The target is the lysozyme inhibitor LprI-like N-terminal domain-containing protein, with this sequence: MKKRFYYPMVAAFILQTFFNTAFADYSKEFDQCIDTWGASTPSVVKCMNEELSKRDKLLNTAYKQYMARIQDFRKEDLRKTQRLWIQYRDAKCGMFYHSESGSGGLEDLSDCMITETIQRTKELNEGW

We start from an antibody Fv, numbered sequentially along each chain: VH: QVQLVQSGAEVKKPGSSVKVSCKASGGTFARNYIHWVRQAPGQGLEWIGRILFEVGITNYNQKFKGRATITADKSTSTAYMELSSLRSEDTAVYYCAREKGPGIYYLEYWGQGTLVTVSS VL: QIQLTQSPSSLSASVGDRVTITCSASSSIEDIYWYQQKPGKAPKAWIYYDDLLASGVPSRFSGSGSGTDYTLTISSLQPEDFATYYCQQSDDDPWTFGGGTKVEIK

Co-folded model of the target and the binder:
């Protein structure tokens, strides 16, 4: 009886796979954009640019909220941290794009930018 | 270093067209959006539109839709802006400009500007 | 389209003065950008993401604001600061600029 409950392990694996796909980092609007424009490289880059624009707005909201709740004497340190983080993100994600990489490198760069921006938004929302 | 070099000044008659070129070179963040912005004498800045250089996706200010055409030639690293049905109000310095990098929504690099004069 | 209204359109000030330029948006925006332009030159990026100074911009410049109301402040005006300053938004297409604020020597 209990060993046959381990056969739901196959069903639990299917459910776990479903839950893993349901936790994709990109927004639902990105999926809708792909559905509308298709999965060709130009369309994916367009949809990624729209996703990044959305994530940039969320980032700046998080940055402003954290800035508002810290003491005045720490605010310049936060500005310095944000400038350094922008430089770090640009340098890191820029490694994916080279004149020899073609348009595929632009997709990888865009994904890096989106992922880094999501992570930084979480850091700013948590504070330190 | 990123450089944007534009074509020379032009004098045009009303009703004609002008095509301004912008050659991009240098930098580690090549192949971003190229934007076009104009400035009439003694006036402010007006956004015309942009092109995502690598894939040719364009966005236009509705004010110029139907008159402005923005294109890119990847083989020469050159963007173009063509404005048709010219009027005296189109007399301006036309700038091309580039964002610092992908996902950066301000203009870090500017061409030297191209004066377009529309006179009868 | 998001309209940006700069105030004042021009001002006269002396070296050493504190100068404040405002930029008001017709609807809420997340990001404001500032440019400095000198006669016969292309604009230069000056302040980005509301309050981050572009490379080489002196610390006497600062930016602040949120929602619809943004400011650029020069704490102690210097001779090289006499220029026209523009705000810009990229929250929505078309991108728009403020009308500019010309800062002149008194």
């Amino acid at each position: 009886m209990k060993k046959r409950f381990y056969y739901p392990m196959v069903a639990a694996f299917i459910l776990q796979t479903f839950f893993n796909t349901a936790f994709a980092d990109y927004s639902k609007e990105f999926d809708q954009c792909i559905d509308t424009w298709g999965a060709s490289t130009p369309s994916v880059v367009k949809c990624m640019n729209e996703e990044l624009s959305k994530r940039d707005k969320l980032l700046n909201t998080a940055y402003k909220q954290y800035m508002a709740r810290i003491q005045d004497f720490r605010k310049e340190d936060l500005r310095k941290t944000q400038r350094l983080w922008i430089q770090y993100r640009d340098a890191k994600c820029g490694m994916f794009y080279h004149s020899e990489s073609g348009s595929g490198g632009l997709e990888d760069l865009s994904d890096c930018m989106i992922t880094e921006t999501i992570q930084r938004t979480k850091e700013l929302n948590e504070g330190w | 270093q990123v450089q944007l070099v534009q074509s020379g000044a032009e004098v045009k008659k009303p009703g004609s067209s002008v095509k301004v070129s912008c050659k991009a070179s240098g930098g580690t963040f090549a192949r971003n959006y190229i934007h076009w912005v104009r400035q009439a004498p003694g006036q402010g800045l007006e956004w015309i539109g942009r092109i995502l250089f690598e894939v040719g996706i364009t966005n236009y200010n509705q004010k110029f839709k139907g008159r402005a055409t923005i294109t890119a030639d990847k083989s020469t690293s050159t963007a173009y802006m063509e404005l048709s049905s010219l009027r005296s109000e189109d007399t301006a310095v036309y700038y091309c400009a580039r964002e610092k990098g992908p996902g950066i929504y301000y203009l870090e690099y500017w061409g030297q500007g191209t004066l377009v004069t529309v006179s009868s | 389209q998001i309209q940006l209204t700069q105030s004042p359109s021009s001002l006269s000030a002396s070296v050493g003065d504190r100068v404040t330029i405002t930029c008001s948006a017709s609807s809420s925006i997340e990001d404001i950008y500032w440019y400095q332009q000198k006669p016969g030159k292309a604009p230069k990026a000056w302040i980005y993401y509301d309050d981050l100074l572009a490379s080489g911009v002196p610390s006497r410049f600062s930016g602040s604001g949120s929602g619809t109301d943004y400011t650029l402040t020069i704490s102690s005006l210097q001779p090289e600061d006499f220029a026209t300053y523009y705000c810009q938004q990229s929250d929505d297409d078309p991108w728009t600029f403020g009308g500019g604020t010309k800062v002149e020597i008194k």

Every structure and binding effect here is predicted by computation, and none is measured.

Our first mutant, VL Y48F/D51T, is predicted to impair binding severely when swapped into the starting design. Beforehand, framework residue VL Y48 only grazes the target's R83 and I86, while VL D51, in CDR-L2, hydrogen-bonds to target Y63 and forms a salt bridge with R79. Losing that charge is a plausible cause, but the mutant has no reliable pose to check. The starting design remains our best so far, the incumbent.

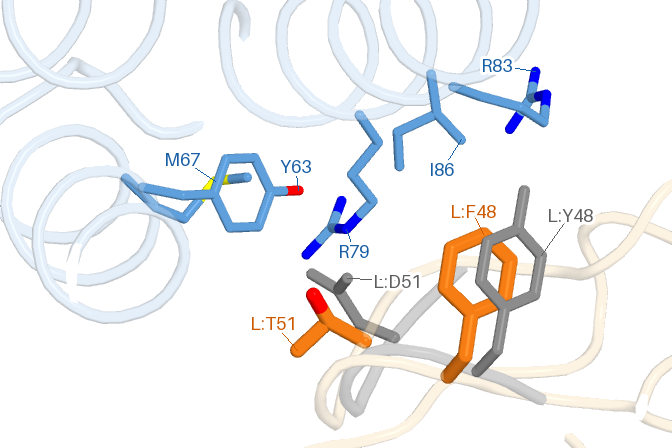
VL Y48F/D51T near target Y63, R79, R83 and I86, with old side chains in gray, new ones in orange and target residues in blue. Throughout, dashed lines are the polar contacts of just the one model drawn; only those that persist from model to model count as bonds in the text.

The VL L52W substitution is expected to leave the antibody less able to bind. The original CDR-L2 leucine rests against the target's R79, Q82 and R83. Tryptophan may be too bulky for that space, though no trustworthy pose emerges to show it. We keep leucine.

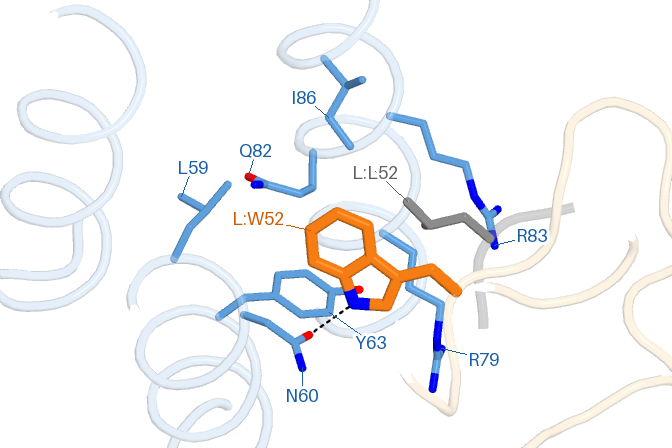
VL L52W among target Y63, R79, Q82 and R83.

Following VH Y105H with VL D51A, the target is predicted to be bound worse than by the incumbent. VH Y105, in CDR-H3, lies against target S53 and D56 and hydrogen-bonds to the S53 backbone. Alanine at VL 51 cannot make the aspartate's polar links to target Y63 and R79. With the new complex uncertain, we cannot divide the blame, and neither change stays.

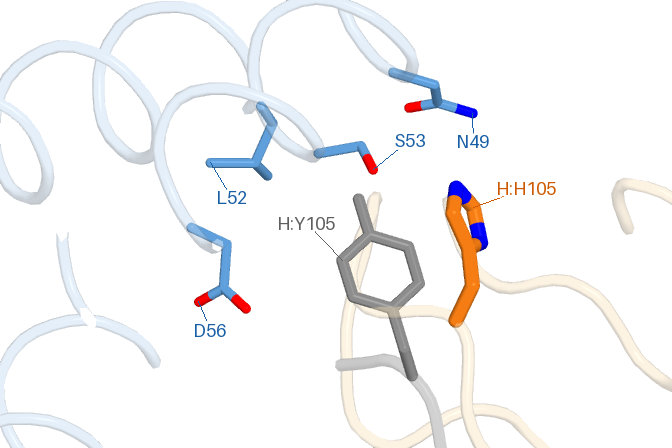
VH Y105H beside target N49, L52, S53 and D56.

Relative to the incumbent, VH R31A with VL E30N is predicted to bind far better. In CDR-H1, alanine still touches target Y97, as arginine does. In CDR-L1, the shorter, neutral asparagine keeps the hydrogen bond to target T61 and adds one to the K57 backbone, although a backbone bond to N60 drops out. Elsewhere, VH A30 meets target Y97 and VH E54 bonds to the target's S103 backbone. Trimming long, charged side chains may let both loops settle, but the credit belongs to the pair, which we carry forward.

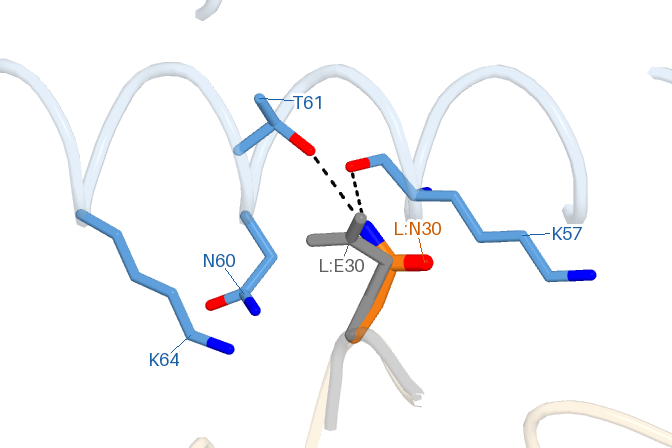
VL E30N with target K57, N60, T61 and K64.

If VH A31Y goes ahead, the incumbent is expected to remain the better binder. The tyrosine trades alanine's contact with target Y97 for V45, L106 and L109, and VH E54 loses its hydrogen bonds to target Y97 and S103. The new hydrophobic contacts apparently do not repay those losses.

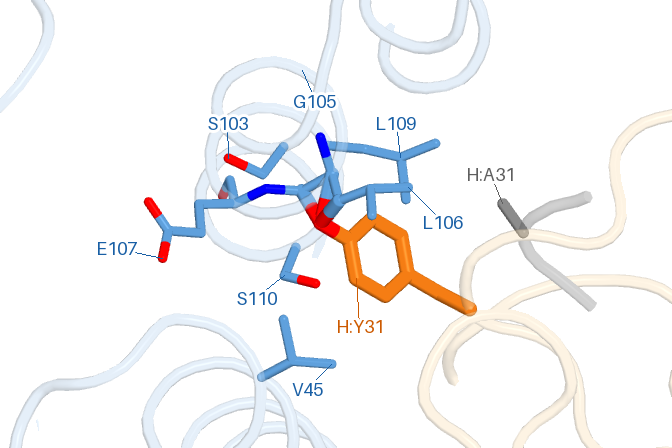
VH A31Y near target V45, S103, L106 and L109.

In terms of predicted binding, VH A31V with VL N30Y is a step backward. Valine touches target L106 in place of Y97. Tyrosine still leans on target K57 but lacks the asparagine's hydrogen bonds to that residue's backbone and to T61. Bonds from VH Y33 to target N49 and from VH E54 to target S103 also vanish, so the cost may be spread over both chains.

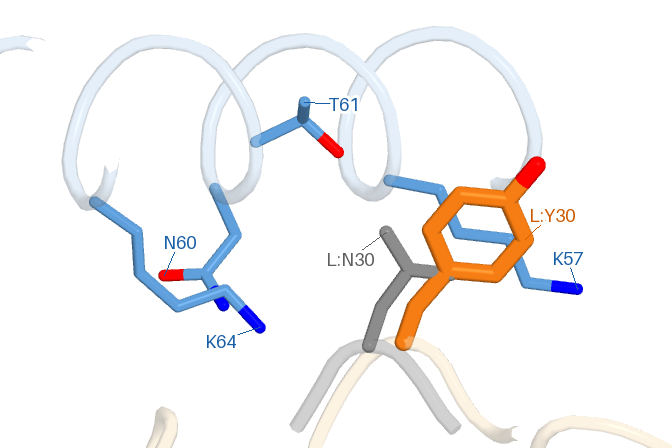
VL N30Y alongside target K57, N60, T61 and K64.

Swapped into the incumbent, VH A30L with VL D31Y greatly impairs computed binding. Before, VH A30 touches target Y97, and VL D31 hydrogen-bonds to target N60 while sitting near D56. Neither larger replacement finds a lasting contact, and VH Y105 and VL N30 lose hydrogen bonds too. Added bulk in one or both loops may be dislodging the antibody.

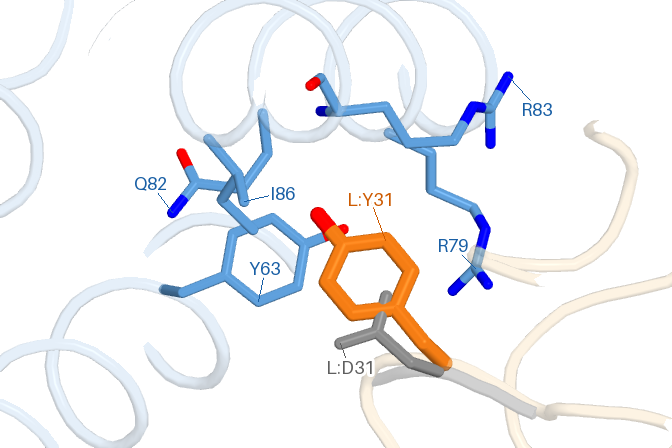
VL D31Y, with the old binder laid onto the new pose, and target Y63, R79, Q82, R83 and I86.

The mutant combining VH Y33W with VL N30T is expected to be much less able to bind. In CDR-H1, tryptophan preserves the tyrosine's hydrogen bond to target N49. Threonine at VL 30 holds on through its backbone but misses the bonds to target T61 and the K57 backbone. It may be too short to stand in for the amide, though the tryptophan could also contribute.

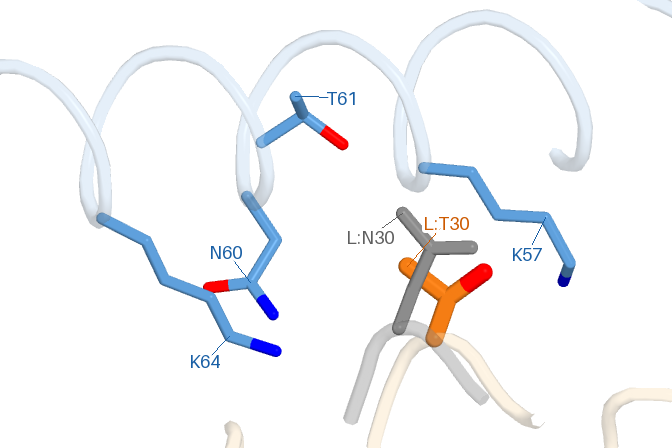
VL N30T facing target K57, N60, T61 and K64.

Following VH I104R with VL D51Y, modelled binding is far worse than the incumbent's. VH I104, in CDR-H3, only brushes target R89 and D90. Arginine there gains a salt bridge to D90 but also brings its charge close to R89. Meanwhile, tyrosine at VL 51 merely rests on target Y63, giving up the hydrogen bond to it and the salt bridge to R79. Again a mutant lacking this aspartate fares poorly, though again it carries another substitution.

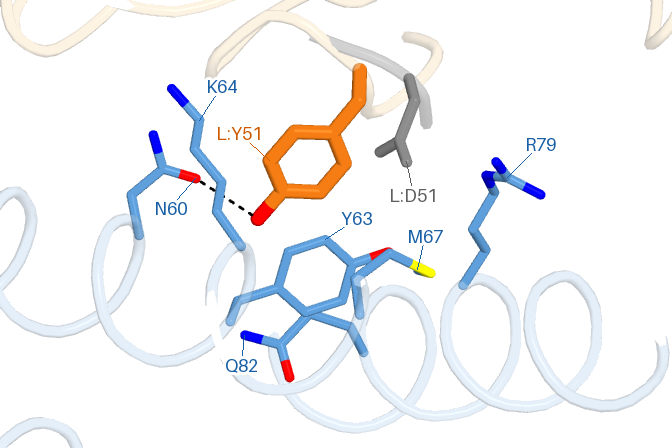
VL D51Y among target Y63, K64, M67 and R79.

Relative to the incumbent, VH G103A/Y105N is predicted to bind better. Both sites lie in CDR-H3. Alanine, like glycine, only skims target L52, R89 and M113, while asparagine gives up the tyrosine's hold on target S53 and scarcely reaches D56. Those contacts do not explain a gain. However, VH P102 now meets target M113, so perhaps the loop sits more comfortably. This pair joins the incumbent.

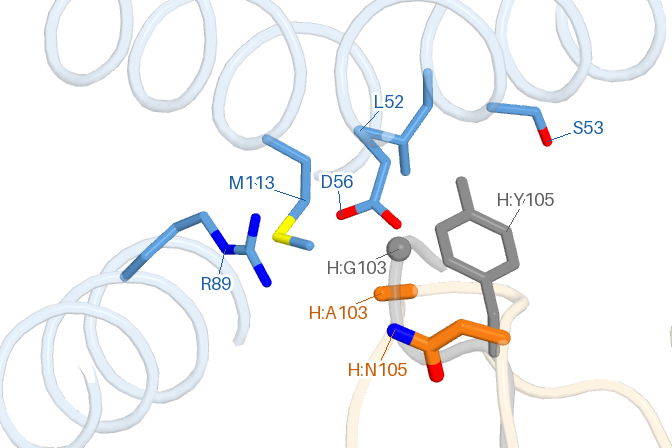
VH G103A/Y105N with target L52, S53, D56, R89 and M113.

If VH A31W goes ahead, the incumbent is expected to be roughly matched. Tryptophan keeps the contact with target Y97, which tyrosine and valine lose, and adds L106 and L109. There seems to be room for a large ring, but no clear reward, so alanine stays.

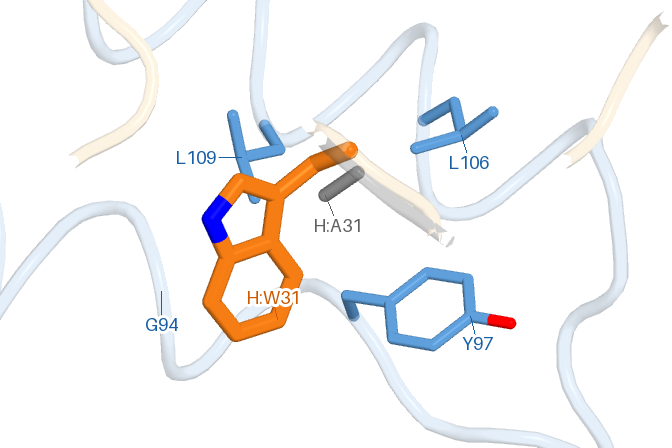
VH A31W beside target Y97, L106 and L109.

In terms of computed binding, VL D31T is an improvement over the incumbent. This CDR-L1 aspartate hydrogen-bonds to target N60 but puts a negative charge near the target's D56. Threonine keeps the bond, sheds the charge and, unlike the earlier tyrosine, stays small. Relief of repulsion is the likely reason, and we adopt the substitution.

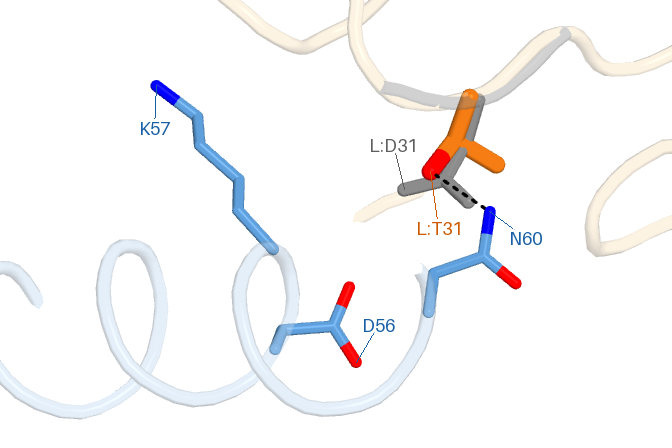
VL D31T next to target D56, K57 and N60.

Swapped into this new incumbent, VH A31I leaves predicted binding about the same. Isoleucine retains target Y97 and reaches L106 and L109, while VH E54 loses some packing against target Y97 and G102. As with tryptophan, more hydrophobic contact brings no net benefit, and we keep alanine.

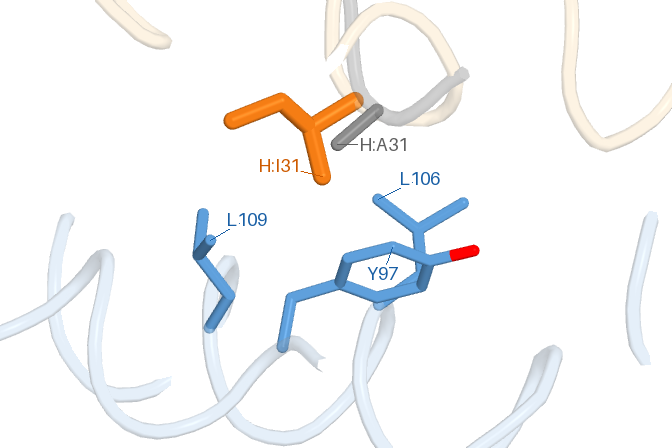
VH A31I against target Y97, L106 and L109.

The VH T28R/E54I mutant is expected to be about as able to bind as the incumbent. In CDR-H1, arginine replaces threonine's packing on target Y97 with a hydrogen bond to its backbone. In CDR-H2, isoleucine drops the glutamate's bonds to target Y97 and S103 and touches only L106. A gain may offset a loss, or those bonds may matter less than they appear to. The incumbent stands.

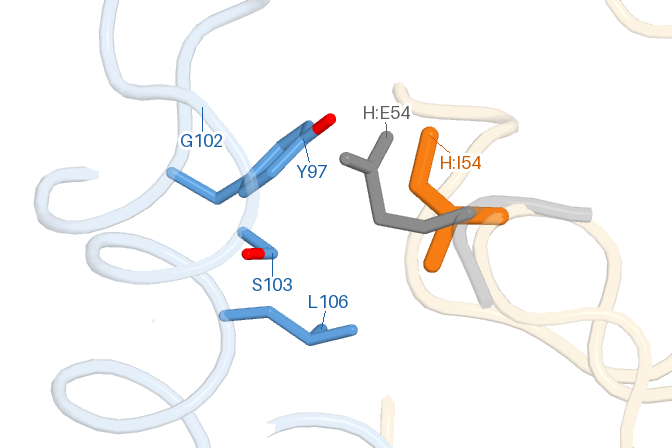
VH E54I near target Y97, G102, S103 and L106.

Following VL Y49S/L52E, the target is predicted to be bound far worse. VL Y49, in CDR-L2, hydrogen-bonds to target D56 and lies across D56, N60 and I86, whereas little serine makes no stable contact. Glutamate at VL 52 exchanges leucine's packing for salt bridges to target R79 and R83. Those charge pairs apparently cannot make up for losing the ring and the leucine together.

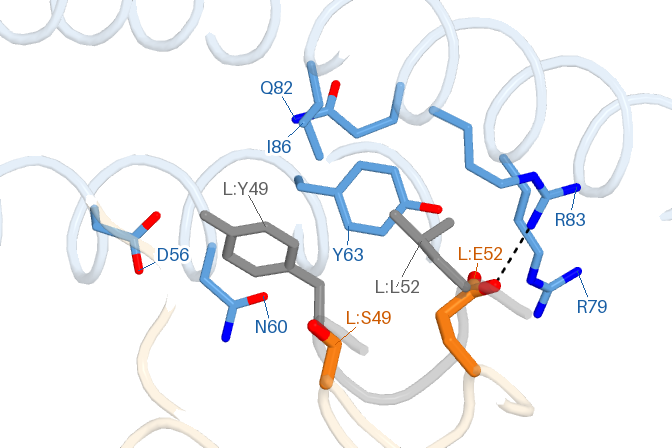
VL Y49S/L52E with target D56, N60, R79, R83 and I86.

Relative to the incumbent, VH P102V with VL N30L is modelled to bind far worse. The CDR-H3 proline sits against target D90, L109 and M113, while valine makes only glancing contacts and lacks the ring that restrains the backbone. Leucine at VL 30 is close to asparagine in size but cannot make its hydrogen bonds to target T61 and the K57 backbone. Either loss could matter, and a new bond from VH N105 to target D56 does not rescue the mutant.

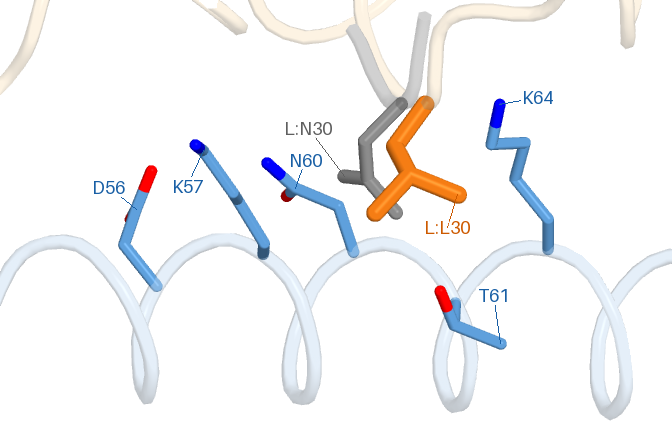
VL N30L beside target K57, N60, T61 and K64.

If VL L52I goes ahead, the incumbent is predicted to be the better binder. Isoleucine keeps leucine's contacts with target R79, Q82 and R83 and even adds Y63, so the local contacts offer no explanation. Farther away, CDR-H3 gains contacts, but VH Y33 and VH E54 lose their hydrogen bonds to target N49 and Y97, respectively. Branching nearer the backbone may shift how the whole antibody sits.

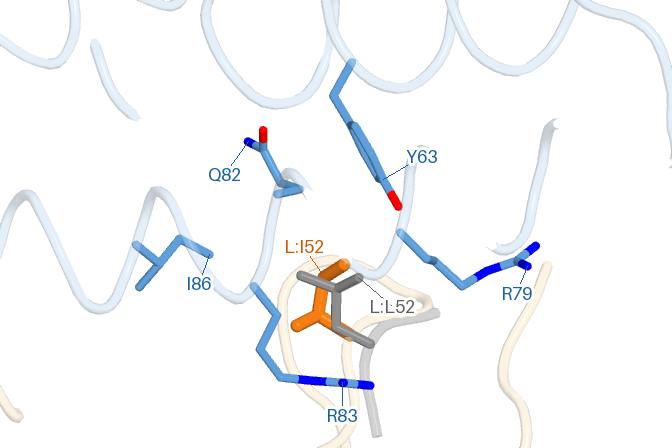
VL L52I among target Y63, R79, Q82 and R83.

Our best design overall therefore carries VH R31A/G103A/Y105N and VL E30N/D31T. It has a confidently modelled interface and is predicted to bind far better than the start. Here is its sequence: VH: QVQLVQSGAEVKKPGSSVKVSCKASGGTFAANYIHWVRQAPGQGLEWIGRILFEVGITNYNQKFKGRATITADKSTSTAYMELSSLRSEDTAVYYCAREKGPAINYLEYWGQGTLVTVSS VL: QIQLTQSPSSLSASVGDRVTITCSASSSINTIYWYQQKPGKAPKAWIYYDDLLASGVPSRFSGSGSGTDYTLTISSLQPEDFATYYCQQSDDDPWTFGGGTKVEIK

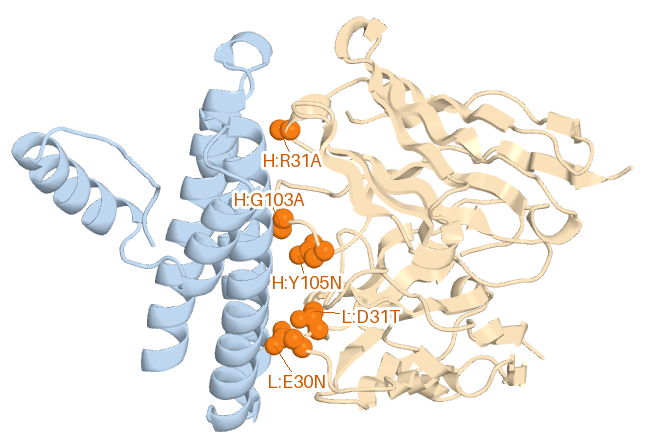
The whole final complex, with the target in pale blue, the binder in pale orange and side chains that differ from the start as orange spheres.

So what does this target want? Along its helix from D56 to K64, the predictions favor compact, neutral hydrogen-bonding residues: asparagine at VL 30 for target K57 and T61, and threonine at VL 31 for target N60. In CDR-L2 they favor leucine at VL 52 and, judging from combined substitutions, tyrosine at VL 49 facing target D56 and aspartate at VL 51 facing target Y63 and R79.

In CDR-H3, they favor alanine at VH 103 together with asparagine at VH 105, and probably proline at VH 102 against target L109 and M113. At VH 31, alanine is enough, and the larger residues that match it are those that stay in touch with target Y97.

The predictions argue against a negative charge beside target D56, against tryptophan or isoleucine at VL 52, and against giving up the polar contacts of VL 30, 49 and 51. Neither a new salt bridge nor extra hydrophobic contact guarantees better predicted binding, so weigh each against what the rest of the interface loses.